# Shaping a minibinder against a fungal nucleoside 2-deoxyribosyltransferase

The target is a nucleoside 2-deoxyribosyltransferase from the fungal order Hypocreales, or possibly one domain of it.

Target sequence: MAPQRPGPEDQKNTSIFLAGPTTNTGGPDWREAFTQALDEYPVTILNPKRDDWDSTWREDLSDKRWEQQVWWELDMQEGADIVVFFFHGKTDAPVTLLELGLGVRSGRAIVCALDGYSKRGNVEAVCQRYRAKFTRTEEELKAAVVARLDERMR

The site includes a helical stretch carrying E9, D10 and K12, the neighboring N13, and a loop from D39 to P42. Beside the loop lie L149, D150 and M153, near the end of the chain. Much of this surface is acidic, with nonpolar footholds such as Y41 and P42.

The binder has 91 residues and meets the site mainly through its second and third helices.

Starting design: QNSDNELVPLTRSSPAYKRLDRMFREVFRVYRRERRRPSRPAAQAAEIERYYRILMQWYEAFLKSARDGYMPARNVNKAIRVYEKFMRLSQ

This is the structural model for those sequences.
């Protein structure tokens, strides 16, 4: 039903939650590319994207399947050491914008908005105001996350 | 797959502990030598530095896991693969 929560041994690794679009953009899956780039690091990737997602679910609290996913997502974002907010240029990402508003002040947010994202200026301004790391490419996002991992060692 | 999720002992007498401990001591020794090298190509030197930083994160994970006395086999195996790449780069 709900995604599996990390066990005690996974909690020894730095946790990274992936907030961003799950819709098909026609190109490579950004979540897979990000996970692959960090494959050699001792990290736990918390990925809310599900292969078993059923589009017939009601998207409100009347559907327990959807509700369990939402609570898991909120719990993981609040508990993760790093929260990545990714905005693809071919998506609207309204839920990701909501989540950014909840998490941008946390000190744990690293944000990427690709060229073409319609609200990129708003995302950048919010990141500047609240001192969250803002990046413009997947390569920059990966570098920013790696830098944060290096900082957390000590 | 399922064997990668198994927990292996990390007590001081266990084979995994001894191997990882020996491995990290070698990483420290090799990296100190690398810092004194005068003529390595810049791209290779940067890659060695990158893998050293990754291995230091694995060292922290190893120390934390050793306090509990065990580590997932997948983590032991991954740390070893990263070590091997660092060593090949540092020849």
């Amino acid at each position: 039903m709900a995604p599996q929560r990390p066990g005690p041994e996974d909690q020894k690794n730095t946790s990274i939650f992936l907030a961003g679009p799950t819709t098909n953009t026609g190109g490579p899956d950004w979540r897979e590319a990000f996970t692959q780039a960090l494959d050699e690091y001792p990290v736990t990737i918390l990925n809310p994207k599900r292969d078993d997602w059923d589009s017939t679910w009601r998207e409100d609290l009347s559907d327990k399947r959807w509700e369990q996913q939402v609570w898991w997502e909120l719990d993981m974002q609040e508990g993760a050491d790093i929260v990545v907010f990714f905005f693809h240029g071919k998506t609207d990402a309204p839920v990701t914008l909501l989540e950014l508003g909840l998490g941008v002040r946390s000190g744990r947010a690293i944000v990427c908005a690709l060229d073409g994202y319609s609200k990129r200026g708003n995302v950048e301004a919010v990141c500047q105001r609240y001192r969250a790391k803002f990046t413009r490419t997947e390569e920059e996002l990966k570098a920013a996350v790696v830098a944060r991992l290096d900082e957390r060692m000590r | 797959q399922n064997s990668d999720n198994e927990l292996v002992p990390l007590t001081r007498s266990s084979p995994a502990y001894k191997r990882l401990d020996r491995m990290f001591r070698e990483v420290f020794r090799v990296y100190r030598r690398e810092r004194r090298r005068p003529s390595r190509p810049a791209a290779q030197a940067a890659e060695i530095e990158r893998y050293y930083r990754i291995l230091m994160q694995w060292y922290e994970a190893f120390l934390k896991s050793a306090r509990d006395g065990y580590m997932p086999a997948r983590n032991v195996n991954k740390a070893i693969r990263v070590y091997e790449k660092f060593m090949r780069l540092s020849q």

Every structure and outcome here is a computed prediction, with no binding measurements behind it. Each design is compared with the reference, meaning the best design up to that point.

## Around the target's D39 to P42 loop

What does Q57->I do? In the binder's second helix, Q57 rests against target Y41, P42, L149 and M153 and hydrogen bonds to D150. The design ranks about level with the reference, which stays in place. Isoleucine keeps Y41, P42 and M153 but loses L149 and the hydrogen bond, while small contacts shift elsewhere. The bond to D150 appears dispensable, at least with a compact nonpolar replacement.

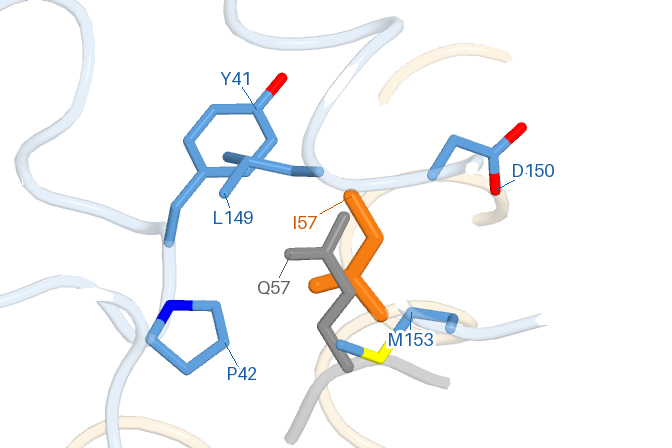
Q57->I beside target Y41, P42, L149, D150 and M153, with the old side chain gray, the new one orange and target residues blue. In every panel, a dashed line is a polar contact in that particular model; a bond that most other predictions lack is treated as absent in the text.

How does K78->R fare in the third helix? The lysine forms a salt bridge with target D39 and a hydrogen bond to its backbone. The change is predicted to be harmless, but brings no gain and is not kept. Arginine preserves both interactions and also reaches the backbone of target Y41 and V43, while binder R81 pairs with D39. Extra polar bonds may earn little because they replace bonds to water.

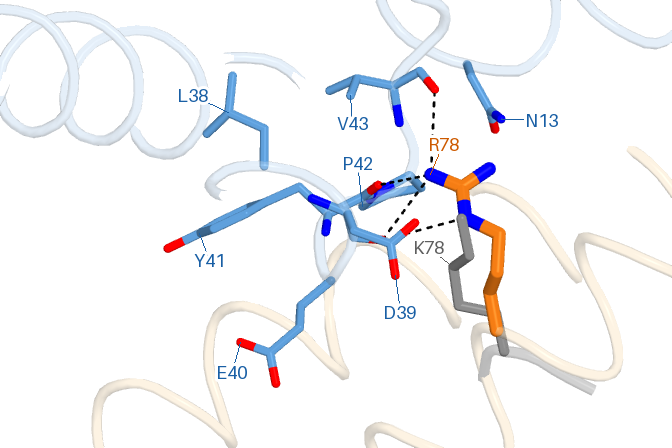
K78->R with the target's N13 and the stretch from L38 to V43.

What happens with W58->N? This second-helix tryptophan lies against target Y41 and P42 and hydrogen bonds to the backbone of E40. The design is far less likely to bind, by the model. It has no reliable placement on the target, so its contacts cannot be read. Asparagine can donate a hydrogen bond, but probably lacks the reach and broad surface that let tryptophan anchor this loop.

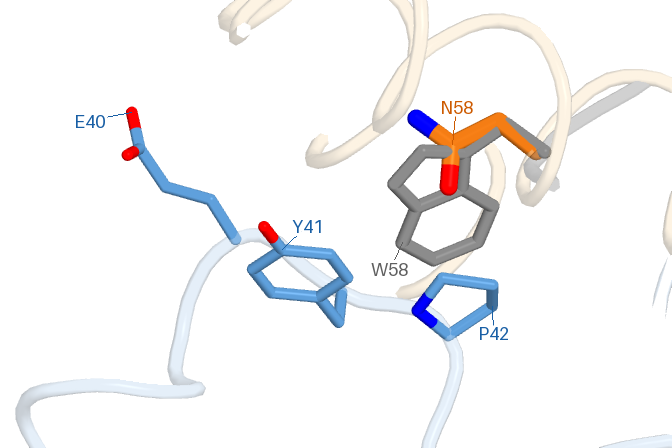
W58->N, overlaid on the reference's pose, with target E40, Y41 and P42.

And K85->F, farther along the third helix? Here the lysine only grazes target E40. The design is inferior by the score. Phenylalanine finds no lasting partner, and binder R53 loses touch with target D150. A plausible reading is that an aromatic ring has little to gain beside a carboxylate, whereas a positive charge complements it even from a distance.

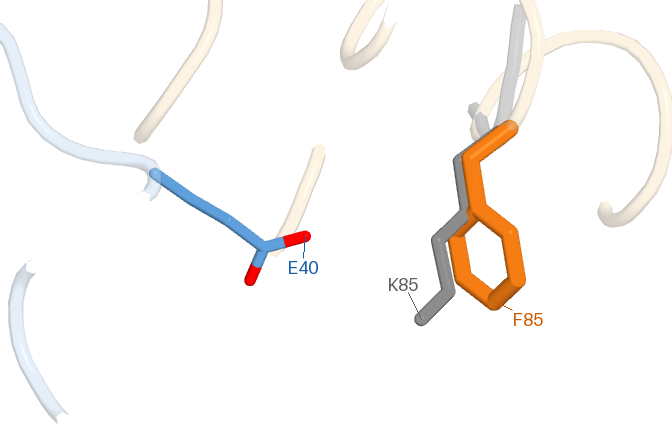
K85->F near target E40.

What about R50->M in the second helix? The arginine makes only glancing contact with target E40 and Y41. The ranking hardly moves, and the reference stands. Methionine has no stable contact with the target, while binder Q57 gains a hydrogen bond to the backbone of L149. The contact between binder R53 and target D150 disappears here too, so its loss alone is unlikely to explain the previous result.

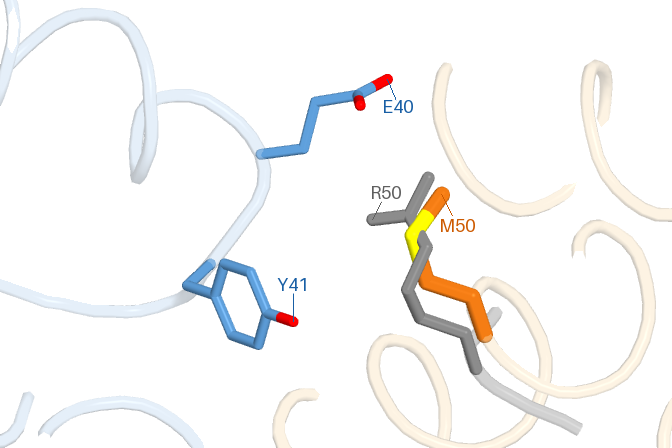
R50->M near target E40 and Y41.

## Facing the target's D10, K12 and N13

How does A61->V compare? This small second-helix residue just brushes target N13 and P42. The design ranks better and becomes the reference, so V61 is carried forward. Valine sits against target P42 and K12. Its extra methyl groups probably fill space that alanine leaves open, between the proline ring and the lysine's hydrocarbon stem.

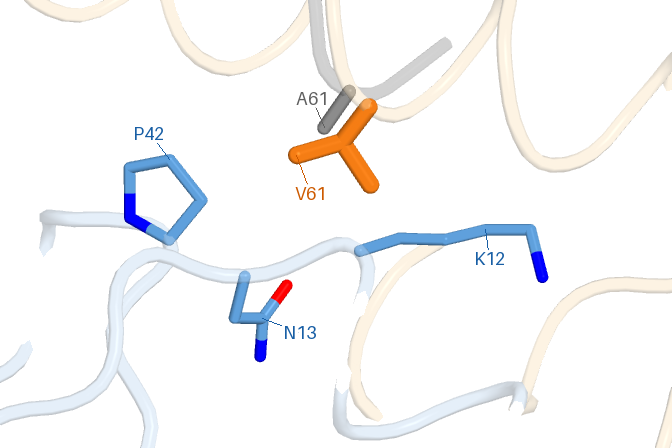
A61->V among target K12, N13 and P42.

What comes of reversing a charge with K64->D? Binder K64, also in the second helix, leans against target K12. The design is neither superior nor inferior by the score and is set aside. Aspartate still touches K12, but no salt bridge appears. Opposite charges on neighboring side chains evidently do not guarantee a useful pair.

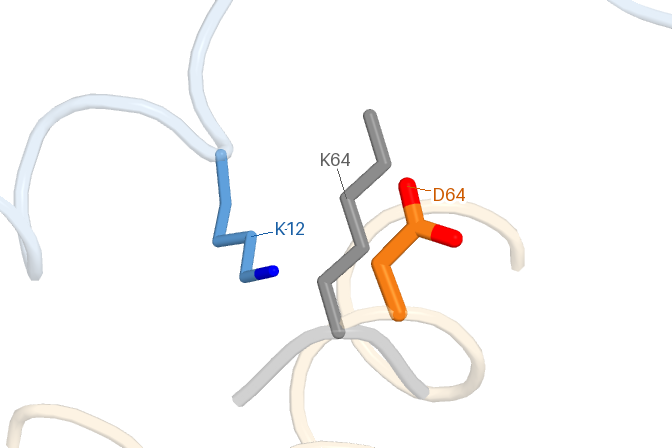
K64->D beside target K12.

Does another reversal, R74->E, matter? In the third helix, R74 forms a salt bridge with target D10. The change is predicted to be harmless, and the reference is unchanged. Glutamate holds no consistent contact with the target, which suggests that the bridge contributes little, perhaps because water competes well for both charges.

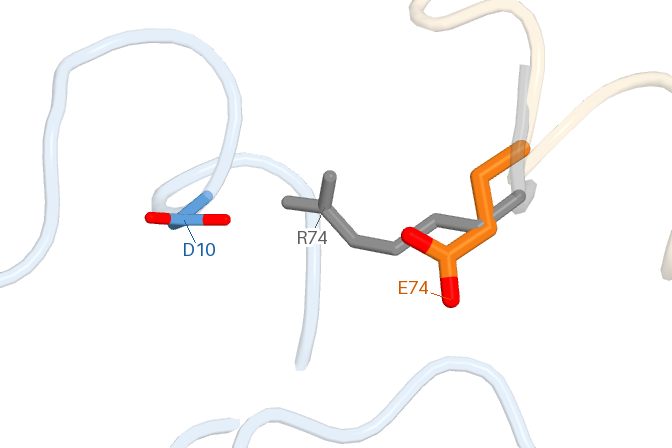
R74->E near target D10.

What does N75->Y do next door? The asparagine is only just in contact with target N13. The design is superior by the score, and Y75 joins V61 in the new reference. Tyrosine lies against N13 and hydrogen bonds to both N13 and D10, while binder S65 comes to touch target K12. The longer side chain likely spans a gap, offering a ring for close contact and a hydroxyl suited to polar neighbors.

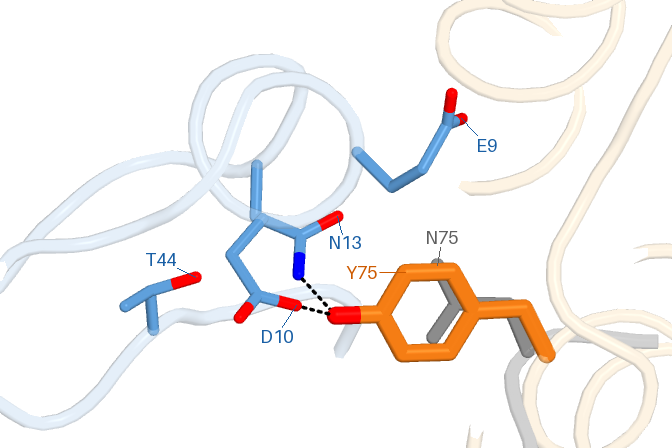
N75->Y with target E9, D10, N13 and T44.

## Across the loop and the D10 edge

How does the reference respond to W58->K? The tryptophan still covers target Y41 and P42 and bonds to the backbone of E40. This design ranks far worse, and the model cannot settle on how it docks. Lysine is long and its charge might seem to suit an acidic loop, but like asparagine it lacks a large, flat ring. Together the two changes point to tryptophan's shape as the likely requirement.

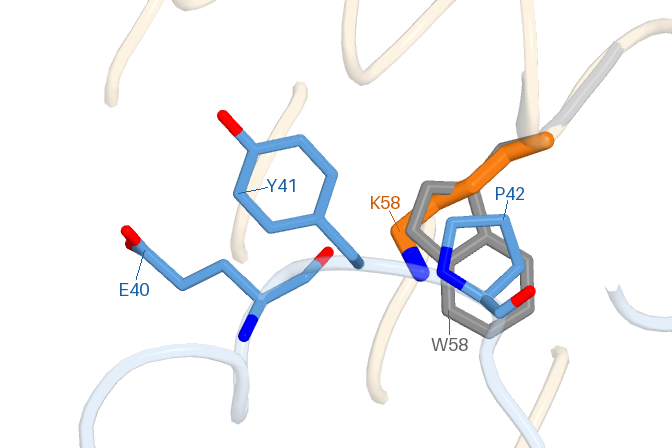
W58->K, superimposed on the reference's pose, with target E40, Y41 and P42.

What if R74->K replaces the arginine that bridges to target D10? The design is about as likely to bind as the reference, by the model, and is not adopted. Lysine keeps the charge but only skims D10. As with glutamate, giving up the bridge seems to cost little.

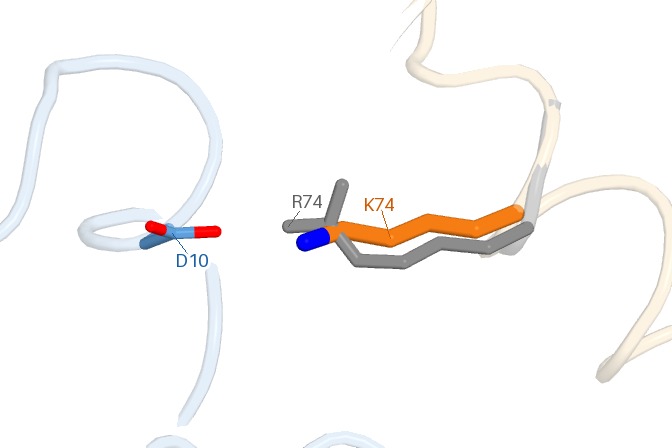
R74->K near target D10.

And the opposite swap, K85->R? In the current reference, binder K85 has moved into a salt bridge with target E40. The two designs rank much the same, so lysine stays. Arginine makes the same bridge. Set beside the phenylalanine result, this suggests that positive charge matters more here than which residue supplies it.

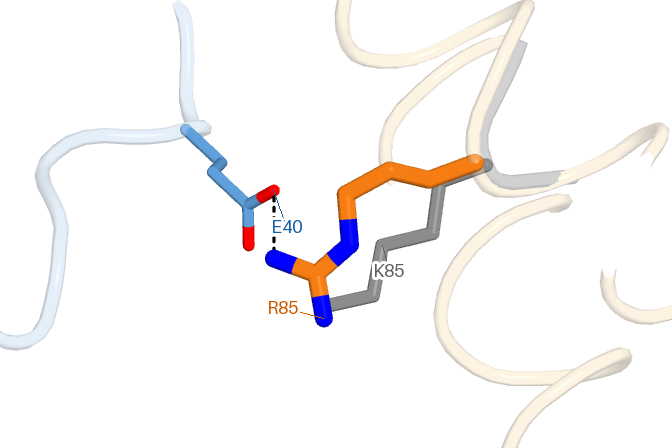
K85->R beside target E40.

## The flanks, at target E9, D10 and D150

What is the effect of P72->L? This proline, in the binder's second strand, rests against target E9. The change is predicted to be neutral and is left behind. Leucine keeps the E9 contact, while binder V61 touches target K12 and binder K64 hydrogen bonds to its backbone. Either nonpolar side chain seems adequate at this edge.

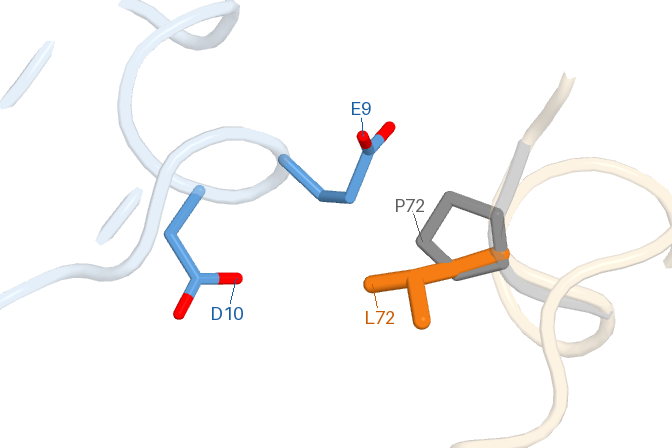
P72->L with target E9 and D10.

How does R74->H fare, given the arginine's salt bridge to target D10? The design ties with the reference by the score, and arginine remains. Histidine makes no persistent target contact, though binder Y70 now meets target E9. Acidic, basic and largely neutral replacements all rank alike, so this position appears permissive.

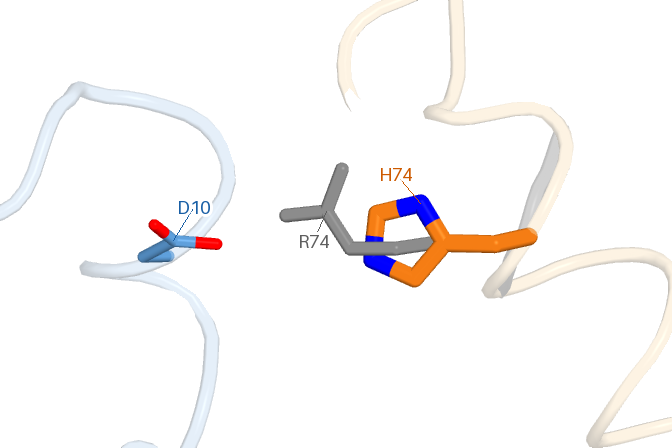
R74->H near target D10.

What does Q57->F bring? The glutamine still touches target Y41, P42, L149 and M153 and hydrogen bonds to D150. The change is predicted to be harmful and is dropped. Phenylalanine keeps the nonpolar contacts but loses the hydrogen bond, and binder R53 parts from D150. Elsewhere, binder K64 and Y70 gain bonds to target K12 and E9. Isoleucine suffered the same losses at D150 without penalty, so the contacts do not explain the drop, though the rigid ring may simply fit less comfortably.

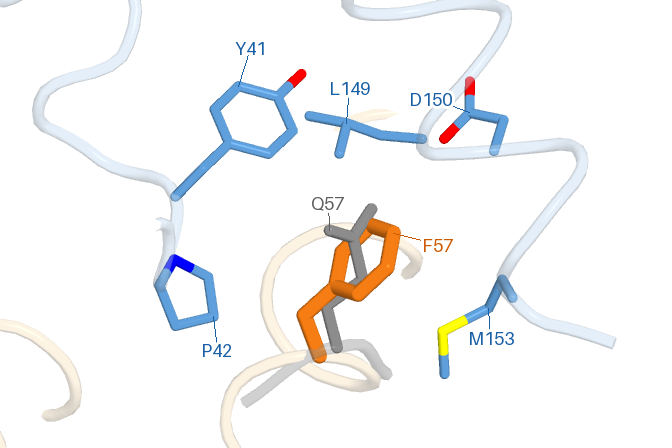
Q57->F beside target Y41, P42, L149, D150 and M153.

## The whole interface

The best design carries A61->V + N75->Y. It ranks far better than the starting design, and its predicted interface is confident.

Final design: QNSDNELVPLTRSSPAYKRLDRMFREVFRVYRRERRRPSRPAAQAAEIERYYRILMQWYEVFLKSARDGYMPARYVNKAIRVYEKFMRLSQ

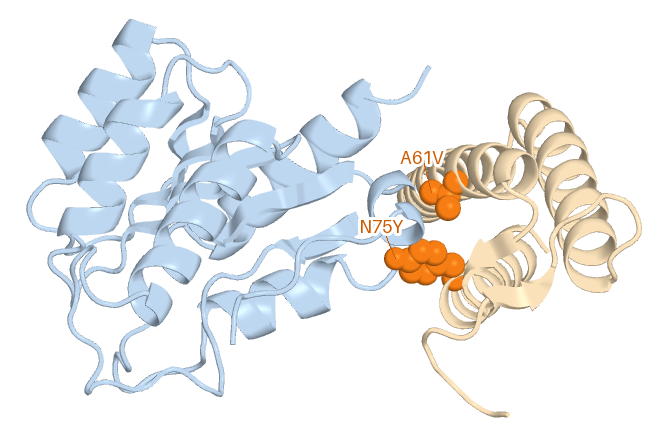
The final complex, with the target pale blue, the binder pale orange and the side chains that differ from the start as orange spheres.

The predictions favor a binder built around W58, whose ring covers target Y41 and P42 and bonds to the backbone of E40. Binder Y51, I54, Q57 and V82 also surround that loop. Both gains come from enlarging residues that hardly reach the target: a compact nonpolar valine at binder position 61 against P42, and a tyrosine at 75 that hydrogen bonds to target D10 and N13.

Along the acidic loop, lysine or arginine serves equally well at binder positions 78 and 85, facing target D39 and E40. Position 57 accepts glutamine or isoleucine, while 50, 64, 72 and 74 tolerate every replacement tried. The predictions argue against phenylalanine at 57 or 85, and most strongly against trading W58 for a polar or charged side chain without its ring.